# Binder design against a coil containing protein from Dysosmobacter sp.

Target sequence: MTDQERIAEIREQCEAAIVLADELHTERLSYPEYLTLRNGLDDVNDLLAQLAESEKRAHDARNELCLKCGRYHEAHKGACDGCRWRAADE

Starting binder sequence: NKASKEEKDLYEEIMKLPPDDPEFFKKVIEFFEKIKIKDSEIMKNFLKDLKELLKDFGEKQKDLVKIIGKNLKKIVLVIYQIVEKEKKN

Predicted starting complex, target first:
Amino acid sequence: MTDQERIAEIREQCEAAIVLADELHTERLSYPEYLTLRNGLDDVNDLLAQLAESEKRAHDARNELCLKCGRYHEAHKGACDGCRWRAADE
Amino acid sequence: NKASKEEKDLYEEIMKLPPDDPEFFKKVIEFFEKIKIKDSEIMKNFLKDLKELLKDFGEKQKDLVKIIGKNLKKIVLVIYQIVEKEKKN
Repeated sequence: MTDQERIAEIREQCEAAIVLADELHTERLSYPEYLTLRNGLDDVNDLLAQLAESEKRAHDARNELCLKCGRYHEAHKGACDGCRWRAADE
Repeated sequence: NKASKEEKDLYEEIMKLPPDDPEFFKKVIEFFEKIKIKDSEIMKNFLKDLKELLKDFGEKQKDLVKIIGKNLKKIVLVIYQIVEKEKKN
């Protein structure tokens, strides 16, 4: 399972928890309590989105290093075999 | 009545732990296992998977882990207040 897939699954679970917060609001929470819970879950979901973007940028940066030096490859620490589409001086 | 002594002790431990401490996430998961509110299993499963994810990314994203932990403290606070309110009556 890729890191992007792991994060997406966890975000889906976080969204289910947000639904739970909305259900608790209608039954058991004051409005300030609801906002505290809902905003906390929304912030966690947004932070997971930031994590996914950060990992994508790190992945793209490693690919760019591979393109420029030809020696870095995420699957093989210290080796590069993923730059097959890059010509010599581009 | 009130939250059990075990629930209260867990709550107090969680509020004292740094939000990026590995023990913090463990205690939060234990809290949701014990607190027995509607659909607490959803929160438990989310937190278990989140803990494992953040373990892999913790060194690279220390500030993110801290902010997530701070938000989890807010969530635990609200859930504990619900339990206390319901058990007073």

All structures and outcomes described here were computed rather than measured, and real binding may differ.

## 1. Leucine 53 to phenylalanine

Changing the binder's leucine 53 to phenylalanine gave a worse predicted binder than the starting design, which remained the running best. Leu53, in helix 3, had packed against the target's Arg6, Ile7, Ile10 and Leu51. The variant could not be placed reliably, but the ring may have been too bulky for this largely nonpolar patch.

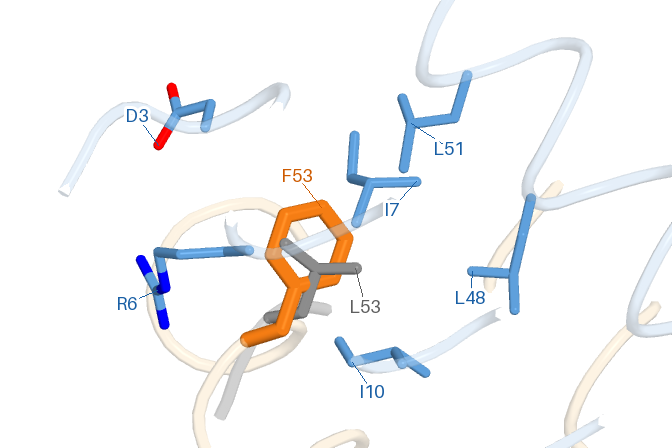
Leucine 53 to phenylalanine, with the old side chain in gray, the new in orange, and target residues including Arg6, Ile7, Ile10 and Leu51 in blue. In every panel, a dashed line is a polar contact in that particular model; the discussion ignores those that don't recur across predictions.

## 2. Glutamate 86 to aspartate

Following the substitution of glutamate 86 to aspartate, in helix 4, the target was predicted to be bound better. Glutamate had both rested against the target's Arg28 and formed a salt bridge with it; the shorter aspartate kept only the bridge. Elsewhere, the binder's Glu52 gained a backbone hydrogen bond to target Arg6, and its Lys74 met target Thr36, so a small shift in fit may have contributed. This became the running best.

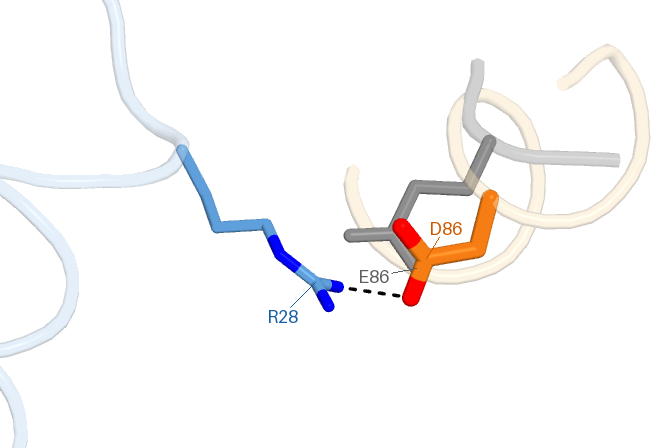
Glutamate 86 to aspartate, beside the target's Arg28.

## 3. Asparagine 71 to methionine

For predicted binding, asparagine 71 to methionine was highly detrimental, and it was dropped. Asn71, in helix 4, had lain against the target's Gly40. Glycine lets a neighboring helix approach closely, which perhaps left no room for a long methionine, although the variant's position was too uncertain to confirm this.

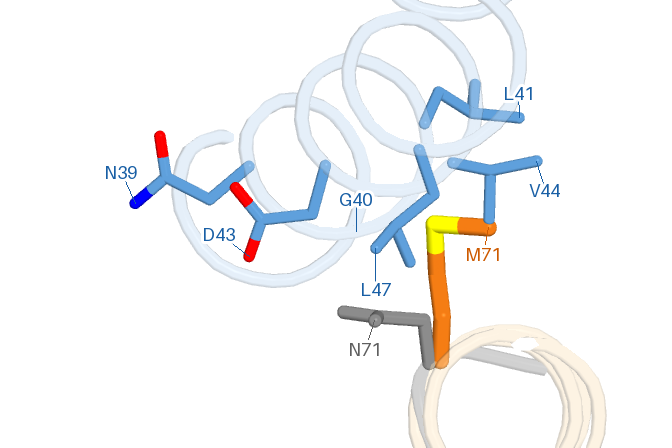
Asparagine 71 to methionine, overlaid on the earlier design's pose near target Gly40, Asp43 and Val44.

## 4. Phenylalanine 57 to isoleucine and lysine 74 to leucine

Together, phenylalanine 57 to isoleucine and lysine 74 to leucine seemed to leave predicted affinity lower, and neither was kept. Phe57, in helix 3, had covered the target's Asp3, Leu51 and Glu55, while Lys74, in helix 4, had touched its Thr36. No dependable arrangement emerged for the variant, and the loss could not be assigned to either substitution.

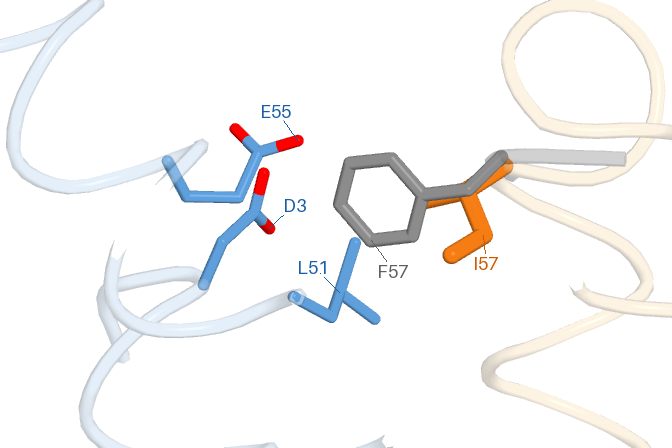
Phenylalanine 57 to isoleucine, with target Asp3, Leu51 and Glu55.

## 5. Leucine 53 to phenylalanine, alongside Asp86

Once leucine 53 to phenylalanine was made in the design carrying Asp86, the binder was expected to grip far more loosely than the running best. As in step 1, leucine's packing against target Arg6, Ile7, Ile10 and Leu51 gave way to an uncertain placement, again suggesting a poor fit for the ring. Leucine stayed.

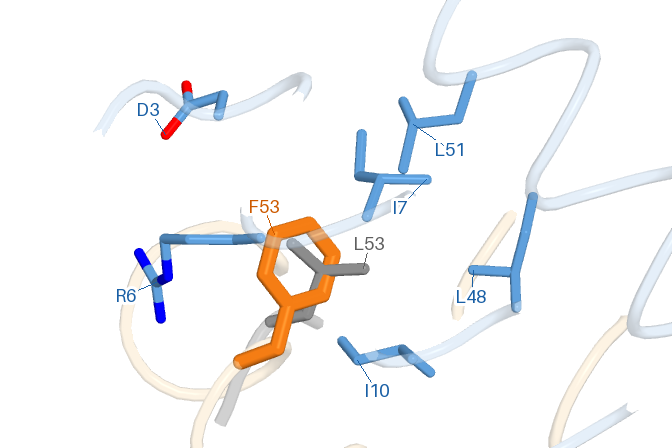
Leucine 53 to phenylalanine, among target Arg6, Ile7, Ile10 and Leu51.

## 6. Leucine 53 to proline

The leucine 53 to proline variant was a far worse predicted binder than the running best and was discarded. Its contacts could not be established. Proline lacks the backbone amide hydrogen that a helix needs, so it probably distorted helix 3 as well as removing leucine's nonpolar contact with target Ile7, Ile10 and Leu51.

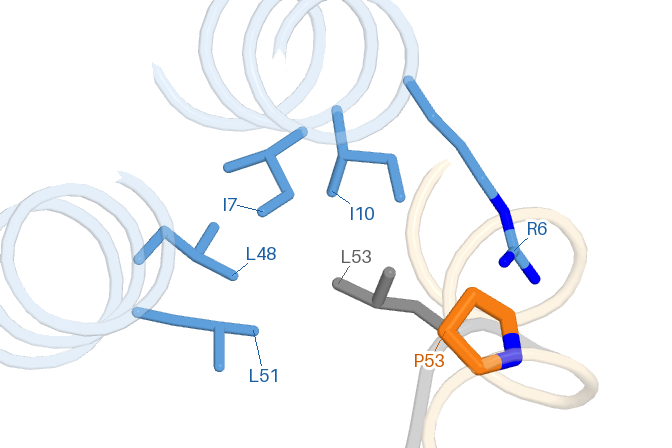
Leucine 53 to proline, overlaid on the earlier design's pose near target Ile7, Ile10 and Leu51.

## 7. Methionine 43 to phenylalanine

After methionine 43 to phenylalanine, the target was predicted to be bound better than by the running best. Met43, in helix 3, had only grazed the target's Ala17 and Leu20. Phenylalanine packed against both and reached its Leu41, while the binder's Asn71 gained contact with target Asp43. Here a ring appeared to fill spare hydrophobic space, and it was carried forward.

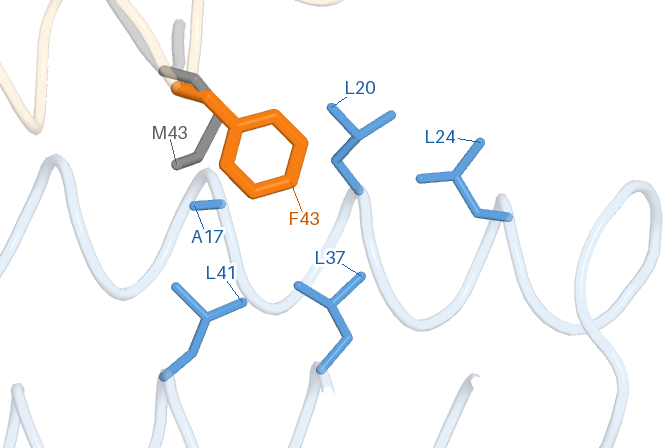
Methionine 43 to phenylalanine, facing target Ala17, Leu20 and Leu41.

## 8. Lysine 85 to arginine

Lysine 85 to arginine was beneficial for modelled binding and joined the running best. At this helix 4 position, both residues formed a hydrogen bond to the backbone of target Arg28 and a salt bridge with target Glu33. The contacts therefore did not explain the gain, though arginine's broad guanidinium group may serve both partners more easily.

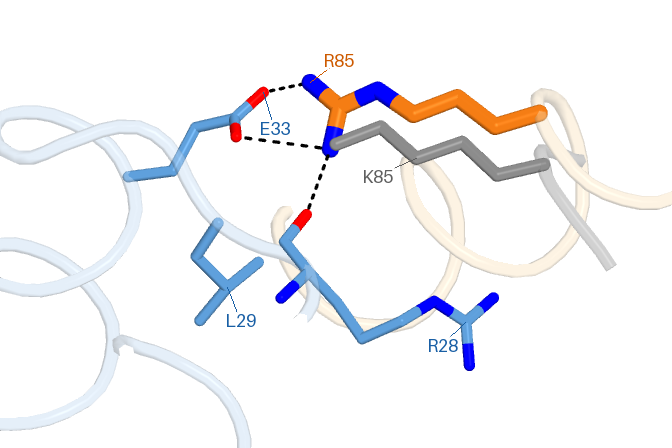
Lysine 85 to arginine, with target Arg28, Leu29 and Glu33.

## 9. Isoleucine 37 to leucine and aspartate 56 to lysine

Isoleucine 37 to leucine with aspartate 56 to lysine appeared to leave computed affinity higher, and both were kept. In a binder loop, Ile37 had made no lasting contact, whereas leucine brushed the target's Leu24 and Arg28. In helix 3, the charge reversal at position 56 exchanged a salt bridge with target Arg6 for one with target Asp3.

Arg6 in turn paired with the binder's Asp49. Giving both target charges a partner may have helped, but neither substitution was tested alone.

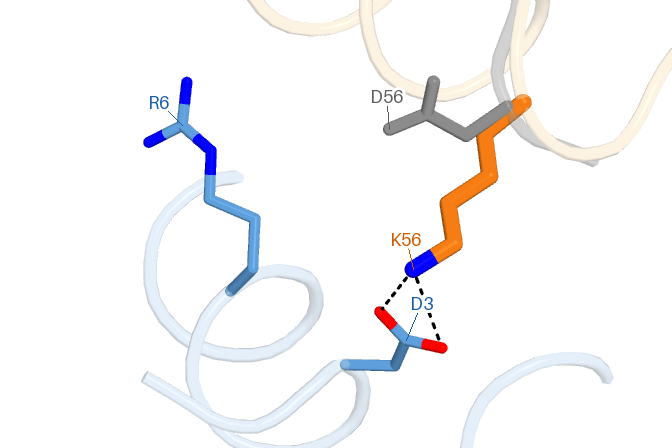
Aspartate 56 to lysine, near target Asp3 and Arg6.

## 10. Arginine 85 to glycine

With arginine 85 changed to glycine, the binder was predicted to hold the target far more loosely than the running best did. The salt bridge to target Glu33 and the hydrogen bond to the backbone of target Arg28 both vanished, with nothing steady in their place. These links probably anchored helix 4, which flexible glycine may also have weakened. Arginine was retained.

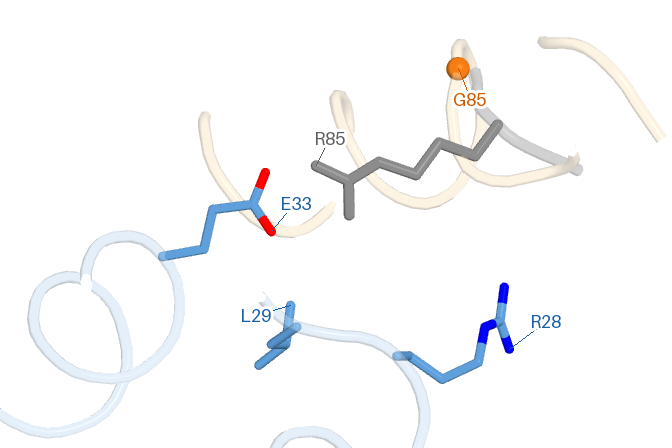
Arginine 85 to glycine, opposite target Arg28, Leu29 and Glu33.

## 11. Glutamine 61 to tyrosine and isoleucine 67 to lysine

The variant combining glutamine 61 to tyrosine and isoleucine 67 to lysine was a better predicted binder and became the running best. Gln61, in the loop between helices 3 and 4, had scarcely reached target Leu51. Tyrosine lay across the target's Leu51, Ser54 and Glu55 and hydrogen-bonded to Glu55. In helix 4, Lys67 touched target Leu47 as isoleucine had.

Elsewhere, binder Leu50 gained contact with target Ile10, binder Lys74 left target Thr36, and binder Lys60 approached the like-charged target Arg62. Tyrosine's ring and hydroxyl offered a plausible explanation for the gain, but the step did not isolate them.

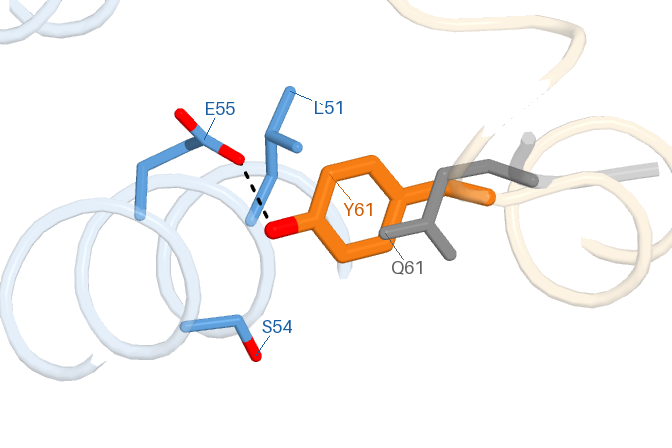
Glutamine 61 to tyrosine, with target Leu51, Ser54 and Glu55.

## 12. Leucine 53 to glutamate

Following leucine 53 to glutamate, the target was expected to be bound less well, so leucine stayed. Glutamate touched the target's Arg6, Ile7 and Ile10 but lost Leu51 and brought a negative charge near its Asp3. The binder's Leu64 also parted from target Leu47. Repulsion and the cost of placing a charge among nonpolar groups were likely causes.

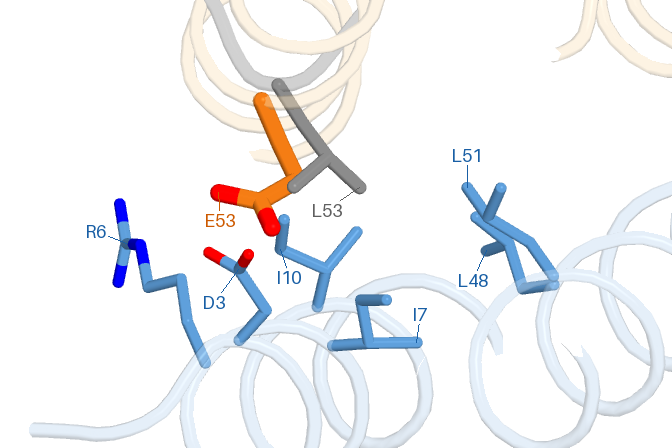
Leucine 53 to glutamate, near target Asp3, Arg6, Ile7, Ile10 and Leu51.

## 13. Leucine 64 to methionine

For predicted binding, leucine 64 to methionine was about neutral, and it was not adopted. Both side chains reached from helix 4 to the target's Leu47 and Leu51. Methionine added target Gln50, and binder Tyr61 gained a hydrogen bond to target Ser54, without evident benefit. Either residue apparently covered the two leucines adequately.

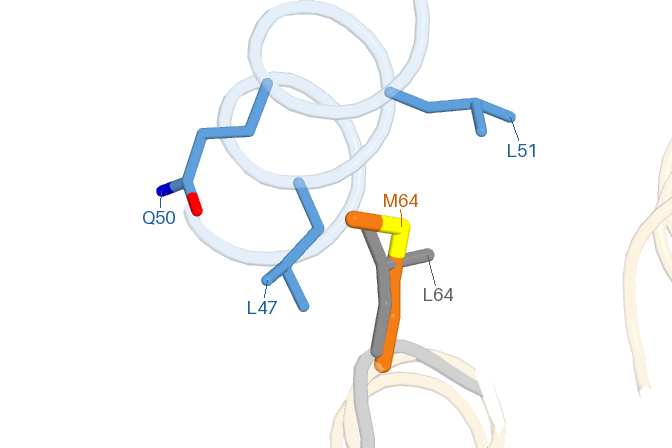
Leucine 64 to methionine, beside target Leu47, Gln50 and Leu51.

## 14. Phenylalanine 46 to leucine and isoleucine 75 to valine

Phenylalanine 46 to leucine with isoleucine 75 to valine seemed to leave predicted affinity about where it was, and the running best stood. In helix 3, position 46 kept target Gln13 and Cys14 but lost Ile10. In helix 4, position 75 kept target Leu37 and Leu41 but lost Gly40. Binder Lys74 regained target Thr36. The smaller pair perhaps preserved enough nonpolar packing, though opposing effects could also have cancelled.

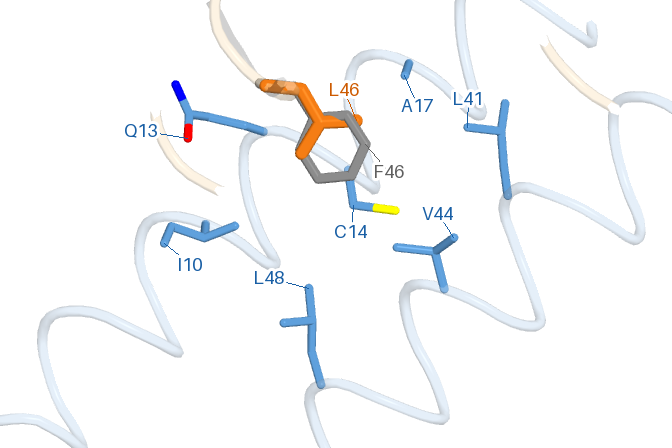
Phenylalanine 46 to leucine, with target residues including Ile10, Gln13 and Cys14.

## 15. Tyrosine 61 to glutamine and aspartate 86 to glutamate

Once tyrosine 61 to glutamine and aspartate 86 to glutamate restored two starting residues, the modelled grip was looser than that of the running best. Gln61 touched target Leu51 and hydrogen-bonded to Ser54, but lacked tyrosine's hold on Glu55. Glu86 kept the bridge to target Arg28 and packed against it, while binder Val78 lost target Leu29. The result agreed with steps 2 and 11 without separating the two reversions, and neither was kept.

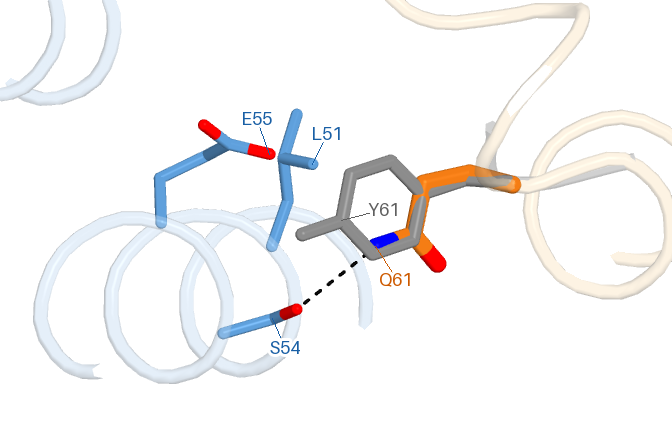
Tyrosine 61 to glutamine, facing target Leu51, Ser54 and Glu55.

## 16. Isoleucine 75 to tryptophan

The isoleucine 75 to tryptophan variant was a worse predicted binder than the running best and was set aside. Tryptophan retained the target's Leu37, Gly40 and Leu41 and added Val44. Although some neighboring contacts formed, the binder's Phe43, Leu50 and Asn71 lost target Leu41, Ile10 and Asp43, respectively. The large ring may have made room for itself at the expense of the surrounding packing.

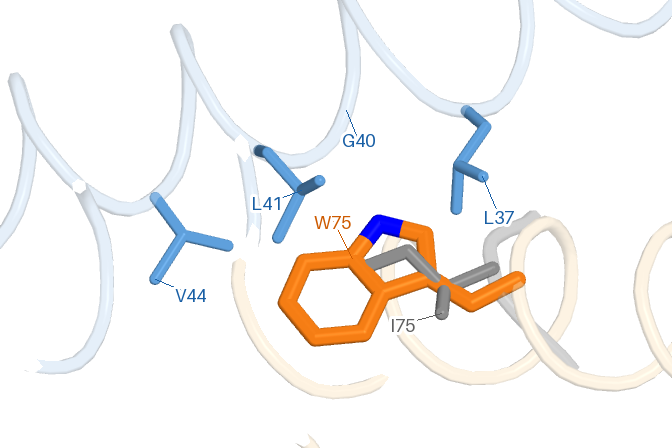
Isoleucine 75 to tryptophan, among target Leu37, Gly40, Leu41 and Val44.

## 17. Lysine 67 to glutamate

After lysine 67 to glutamate, the target was predicted to be bound about as well as by the running best, which kept lysine. Both residues leaned on target Leu47, presumably through their methylene groups, suggesting that the sign of the charge mattered little here.

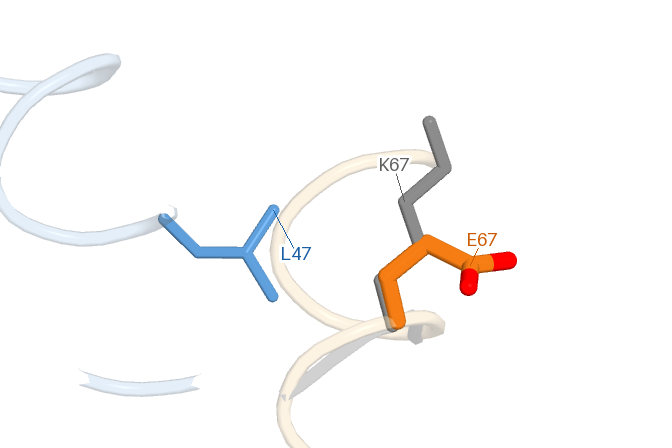
Lysine 67 to glutamate, next to target Leu47.

## What the predictions favored

The best design overall came from step 11 and was predicted to bind far better than the start, with a confidently modelled interface. Its new residues were Leu37, Phe43, Lys56, Tyr61, Lys67, Arg85 and Asp86.

Final binder sequence: NKASKEEKDLYEEIMKLPPDDPEFFKKVIEFFEKIKLKDSEIFKNFLKDLKELLKKFGEKYKDLVKKIGKNLKKIVLVIYQIVERDKKN

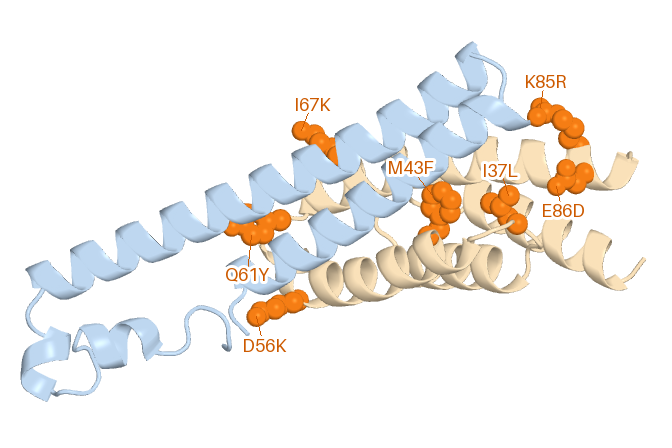
The final complex, with the target in pale blue, the binder in pale orange, and side chains that differ from the start as orange spheres.

The predictions favored a closely fitted nonpolar face on binder helices 3 and 4. Leucine at 53, against target Ile7, Ile10 and Leu51, beat every replacement tried, and phenylalanine at 43 suited target Ala17, Leu20 and Leu41. The binder's Phe46, Phe57, Leu64 and Ile75 extended this face, with methionine tolerated at 64, and leucine at 46 together with valine at 75.

Around that face, they favored complementary polar groups. Binder Arg85 engaged target Glu33 and the Arg28 backbone, and the short Asp86 paired with that arginine's side chain. Binder Lys56 and Asp49 met target Asp3 and Arg6, and binder Tyr61 reached target Glu55, although Lys56 and Tyr61 each arrived with a second substitution. Position 67 accepted either charge.

The changes to avoid in the binder, by these predictions, were phenylalanine, proline or glutamate at 53, methionine at 71 opposite the target's glycine, tryptophan at 75, glycine at 85, and isoleucine at 57 combined with leucine at 74.